This site on an excinuclease from Bacillales asks a binder to cover hydrophobic side chains on a β-sheet, satisfy the backbone hydrogen bonds of a strand edge, and accommodate the charged residues nearby. All structures and binding outcomes here are computed, not measured in the lab.

Target sequence: MNTRYKITRLNEQEEPMLTLEDLQQFFSTQSDFTYEDAFVSRNQEGVEMRIKGDFFMWHVDQVKVPFRFFDGELYVAISHPVIEEKMKEIAAALDAVYVEG

Starting binder: QSLKENYKEYIKSVILQRVKSSFKKGEEVSFTFYPNGGKGKPTTEIFKAKKSKKQFKKLMRKVYSFQKYIQ

Predicted complex (target, then binder):
Amino acid sequence: MNTRYKITRLNEQEEPMLTLEDLQQFFSTQSDFTYEDAFVSRNQEGVEMRIKGDFFMWHVDQVKVPFRFFDGELYVAISHPVIEEKMKEIAAALDAVYVEG
Amino acid sequence: QSLKENYKEYIKSVILQRVKSSFKKGEEVSFTFYPNGGKGKPTTEIFKAKKSKKQFKKLMRKVYSFQKYIQ
Repeated sequence: MNTRYKITRLNEQEEPMLTLEDLQQFFSTQSDFTYEDAFVSRNQEGVEMRIKGDFFMWHVDQVKVPFRFFDGELYVAISHPVIEEKMKEIAAALDAVYVEG
Repeated sequence: QSLKENYKEYIKSVILQRVKSSFKKGEEVSFTFYPNGGKGKPTTEIFKAKKSKKQFKKLMRKVYSFQKYIQ
């Protein structure tokens, strides 16, 4: 089972402060990310599953790892040290912290 | 092991986490069939996974069936 983490920037009241606009602006400078307004997965039977949301897809190793923005926080599931290292890099670049959740 | 080698299981877990969260928040999940390698007319089923145990059970059956053949 993957461990889910969230990247968040907290104010003095510990309220999450990331906005979609800030993330769109930040990720526009990151050539290894693309923005998608839904997570899309297709199986071998030609079935496509679509989950609406704000996804910043990290392109790595010919796969896409979803970072999802929701309600002031950026979520990512960790199954591999490469994803963990990327999460830490993104959190630092956003001047944010990360926590399991 | 490389990220690519474990990607199928990773995505299955991400999908399950997302679907369960969608149930709690009433968000939409859709399933679209693309017959004949994408040449045929697609069909779409849409689920809102909020507050209905019947819809949640139907949704979970669709998710597990979908995941059986994930690439």

The binder's first helix lies across the sheet, its first strand pairs with target G46 to R50, and its second helix meets the turn around target N43. Each variant is made from, and compared with, the best design so far.

Predicted binding after Y10N and V29Y is weaker. In the first helix, Y10 packs against target N2, V65, A77, S79 and I83 and hydrogen-bonds to the A77 backbone, whereas the small, polar N10 rests only on target P66. The strand's position 29 loses target I51, and the binder shifts. Either mutation could be responsible.

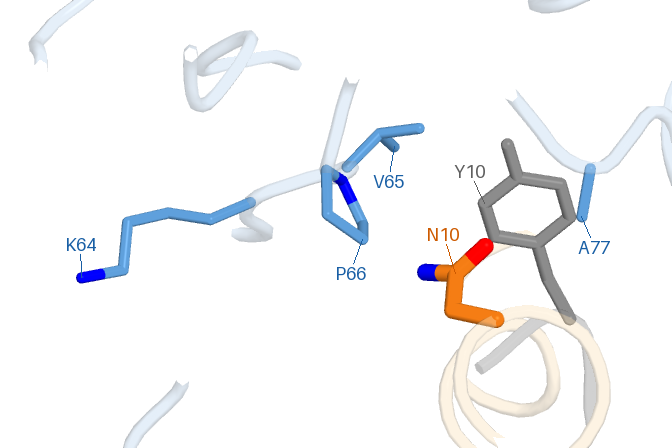
Y10N near target K64, V65, P66 and A77, with the old binder overlaid on the new pose, the old side chain gray, the new one orange and target residues blue. The close-ups each come from a single predicted structure, whose polar contacts are dashed; the description keeps to bonds found in a majority of the models.

For the F31V and F66G variant, the predicted result is a large loss of binding. F31 in the strand and F66 in the second helix both cover target V47 and M49. Without the two rings the binder cannot be placed reliably, which suggests that this hydrophobic patch anchors it.

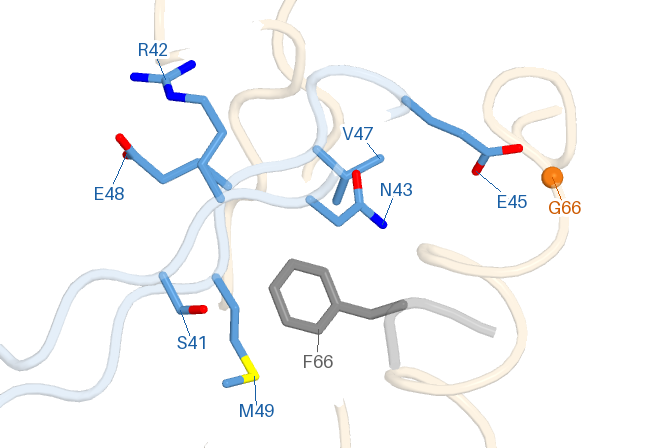
F66G overlaid on the earlier pose, near target S41, N43, V47 and M49.

I11T is predicted to weaken binding. This first-helix position touches target F39 before and after, but threonine's hydroxyl is probably a poorer partner for the ring than isoleucine's hydrocarbon.

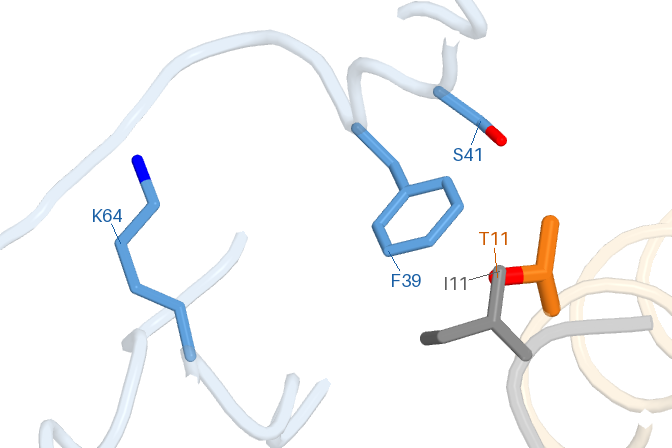
I11T with target F39, S41 and K64.

Modelled binding after F31S and I70L is about the same. Serine only grazes target V47 and M49, which F31 covers, and position 70 in the tail makes little contact either way. The F31 ring appears dispensable here, though neither mutation is kept.

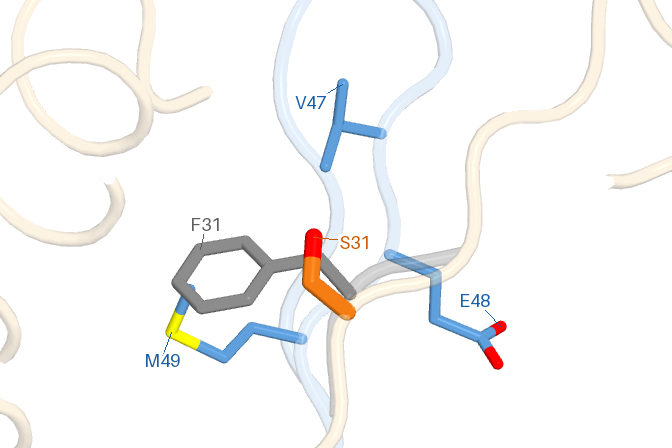
F31S with target V47, E48 and M49.

For F66N, the computed result is a large loss of binding. F66 lies against target S41, R42, N43, V47 and M49, and with asparagine there is no dependable model of the complex. A small amide presumably cannot replace the ring's broad nonpolar surface.

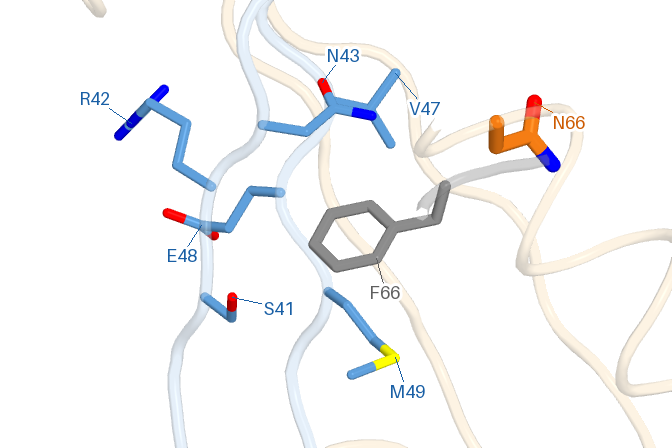
F66N overlaid on the earlier pose, near target S41, N43, V47 and M49.

Together, Y7W and Q71F are expected to weaken binding. Y7 in the first helix packs against target V63 and K64 and hydrogen-bonds to the K64 backbone, while the terminal Q71 touches target Q44. Neither bulkier replacement holds a lasting contact, and the binder moves.

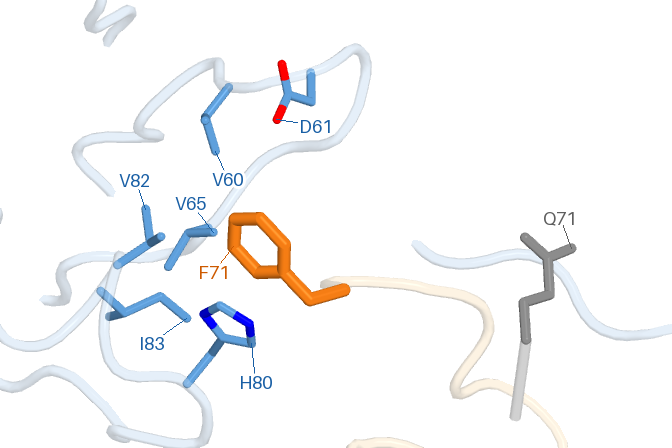
Q71F near target V60, H80, V82 and I83, with the old binder overlaid on the new pose.

Predicted binding after E27F and S30K is weaker. In the strand, position 27 trades a salt bridge with target R68 for packing against target F70, and position 30 loses its backbone hydrogen bond to target R50 as the binder shifts. Disturbed strand pairing is a plausible cause.

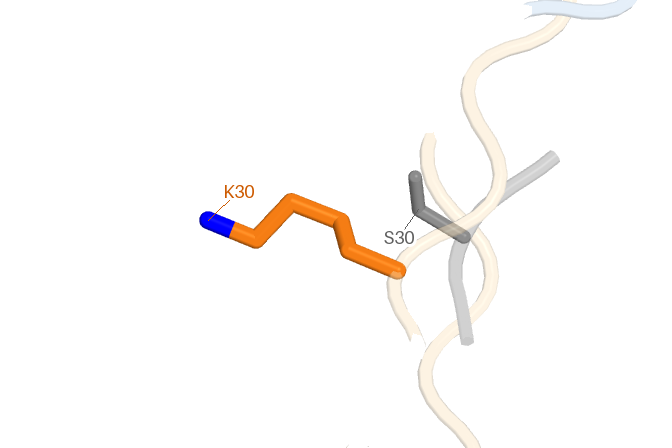
S30K, with the old binder overlaid on the new pose.

For S2L and L3T, the prediction is a large loss of binding. S2 hardly reaches the target, but L3, at the start of the first helix, sits against target V63, H80 and I83. Losing that leucine may matter more, although the variant's placement is too uncertain to show new contacts.

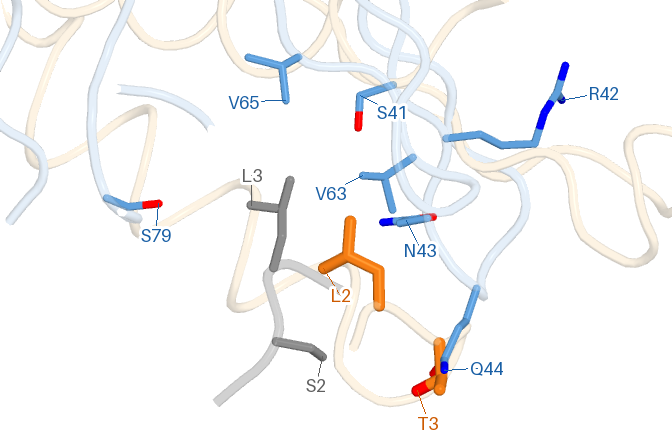
S2L and L3T overlaid on the earlier pose, with target S41 to Q44, V63, V65 and S79.

R18I and S30T together are predicted to strengthen binding greatly. R18 in the first helix packs against target I51 and R68, bringing two positive charges close. Isoleucine keeps both contacts and adds target F55, probably replacing repulsion with hydrophobic packing. The strand also changes register, with position 30 pairing with target K52 instead of R50, so neither mutation takes sole credit. Both are carried forward.

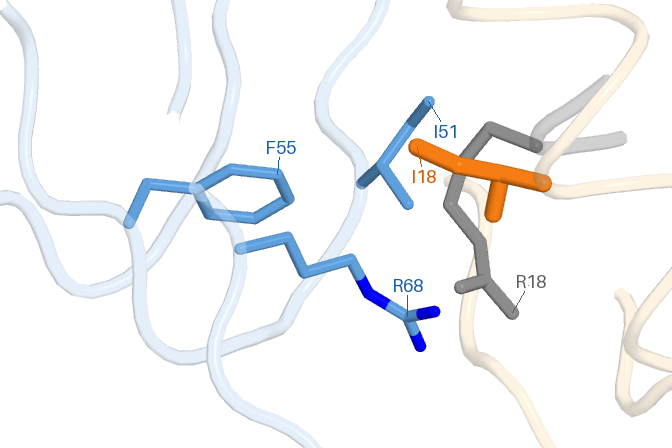
R18I with target I51, F55 and R68.

Computed binding after T32W and N36L is about the same. W32 keeps the strand's backbone bond to target R50 and adds packing against R50 and K52, while loop position 36 loses its backbone bond to target G46. The effects may cancel, and neither mutation is kept.

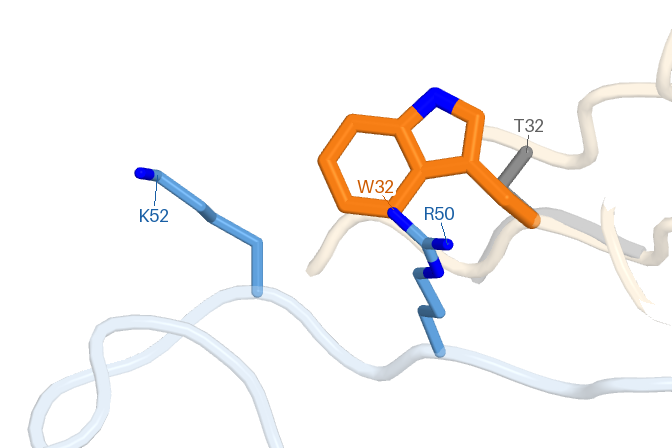
T32W with target R50 and K52.

For K4R and F66G, the modelled result is a loss of binding relative to the best design so far. In the first helix, R4 still touches target V63 but lacks lysine's hydrogen bond to target Q62. G66 gives up all of the ring's packing and merely brushes target Q44, which, given F66N, is the likelier cause.

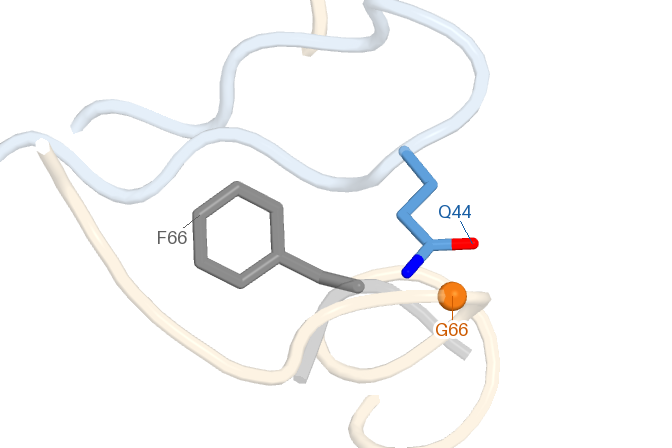
F66G near target Q44, with the old binder overlaid on the new pose.

I11V is predicted to leave binding roughly as it is, and is not kept. Valine still packs against target F39. Since it is close to threonine in shape, the earlier loss with I11T probably reflects polarity more than size.

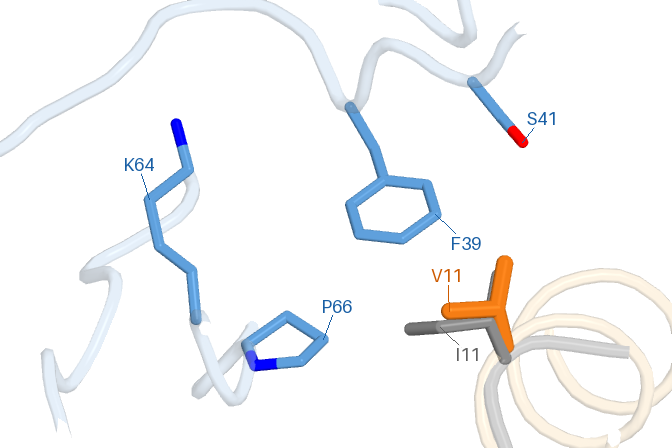
I11V with target F39, S41, K64 and P66.

Expected binding after K4Y and I15Y is much weaker. Y4 keeps target V63 but loses the bond to target Q62. Further along the helix, Y15 retains target F39, M49 and I51 and adds a hydrogen bond to target S41, while salt bridges rearrange elsewhere. These contacts do not explain so large a loss, though tyrosine may crowd the hydrophobic patch.

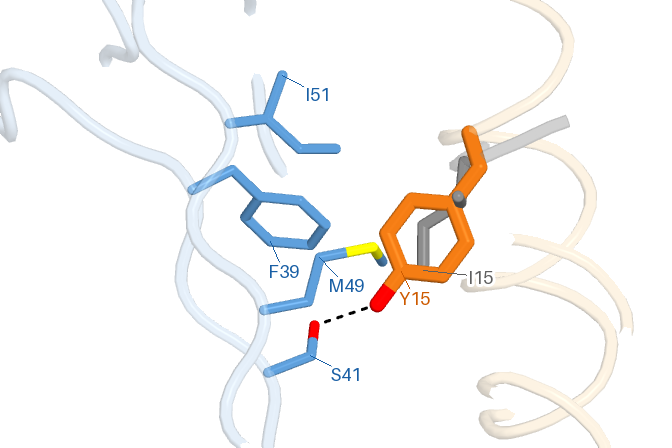
I15Y with target F39, S41, M49 and I51.

For S13D, predicted binding is about level with the best design so far. This first-helix serine already touches target M1 and hydrogen-bonds to N2. Aspartate adds packing and a bond to the N2 backbone, perhaps worth little at an exposed chain end, and is not kept.

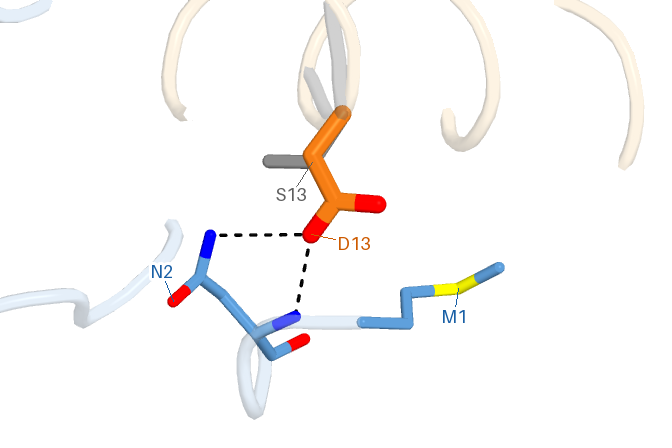
S13D with target M1 and N2.

S13T with I18V is computed to weaken binding. T13 keeps the hydrogen bond to target N2 but leaves M1. V18 retains target R68 and loses I51 and F55, suggesting that valine is too short to reach those hydrophobic side chains.

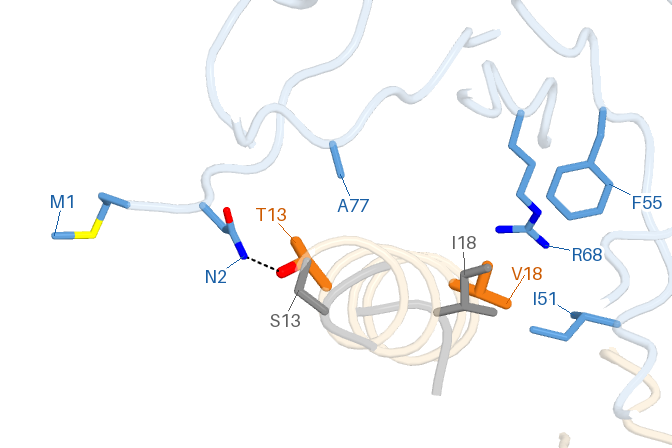
S13T and I18V with target M1, N2, I51, F55 and R68.

Predicted binding after T30S and F33Y is stronger. The restored serine pairs with target R50 again instead of K52. Y33 only skims target E45 to V47, whereas F33 packs against V47 and M49, but binder L3, Y10 and I11 gain contacts with target V63, N2 and P66, respectively. The original register may seat the helix better, though the mutations are not separated. Both are carried forward.

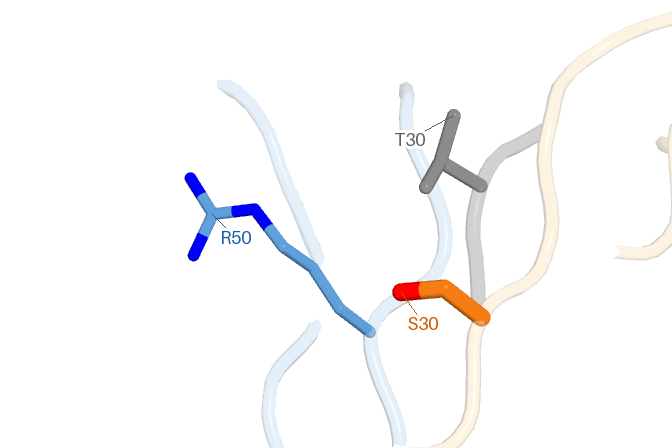
T30S near target R50, with the old binder overlaid on the new pose.

For E28N and V29G, the computed result is a large loss of binding. E28 pairs with the backbone of target K52 and V29 packs against target I51, and both contacts disappear. Glycine is flexible and forms strands poorly, so this end of the strand may fray.

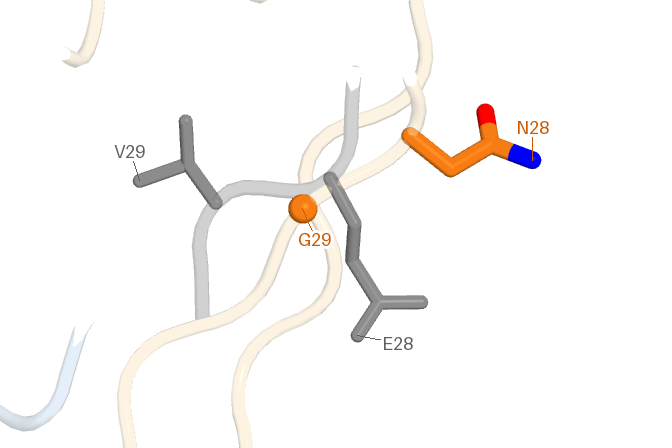
E28N and V29G, with the old binder overlaid on the new pose.

Y34A is predicted to weaken binding. At the strand's other end, Y34 lies against target R42 and E48 and bonds to the G46 backbone. Alanine keeps only a glancing contact with G46, so the ring probably helps hold the pairing in place.

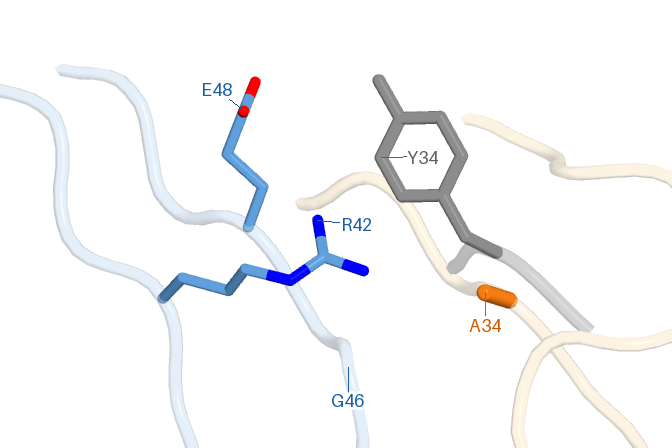
Y34A with target R42, G46 and E48.

Modelled binding after E27F alone is stronger, and the mutation is kept. E27 by now scarcely meets target K52 and R68, and F27 has no stable target contact, so direct contacts do not explain the gain. It may be indirect, as binder I18 gains packing against target R68 and binder E28 against target K52. The earlier loss with E27F could reflect S30K or the different background.

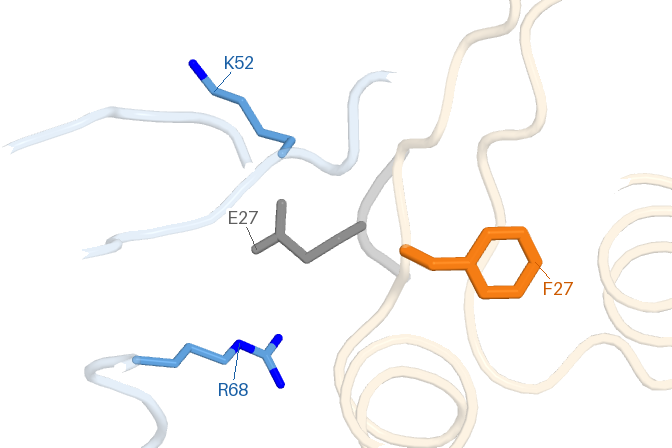
E27F with target K52 and R68.

This last variant is the best design overall. It differs from the start by R18I, E27F and F33Y and is predicted to bind far more strongly, with a confidently modelled interface.

Final binder: QSLKENYKEYIKSVILQIVKSSFKKGFEVSFTYYPNGGKGKPTTEIFKAKKSKKQFKKLMRKVYSFQKYIQ

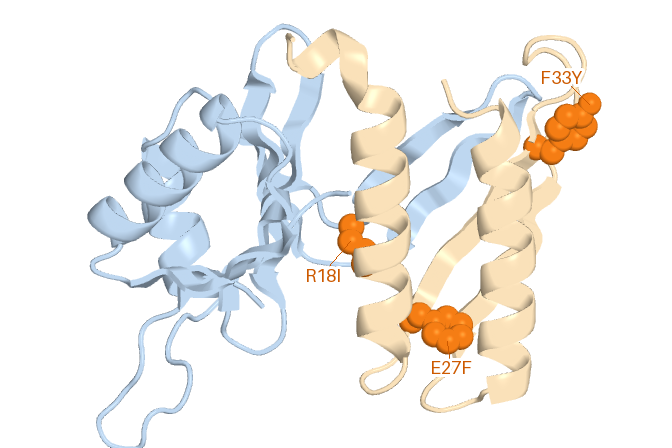
The final complex, with the target pale blue, the binder pale orange and side chains that differ from the start as orange spheres.

The predictions favor a nonpolar helix face over target F39, M49, I51 and F55: isoleucine or valine at binder position 11, and isoleucine at 15 and 18. They also favor phenylalanine at binder position 66, over target V47 and M49, and a strand paired along target G46 to K52, with tyrosine at binder position 34. Binder L3, Y7, Y10, E28 and V29 look worth keeping, although the evidence for them, as for positions 15 and 18, comes from paired mutations. Phenylalanine is preferred to glutamate at binder position 27 in the final background.

In the binder, the predictions argue against threonine at 11 and small replacements at 34 or 66, and more tentatively against a positive charge beside target R68, extra bulk at 15 and glycine in the pairing strand.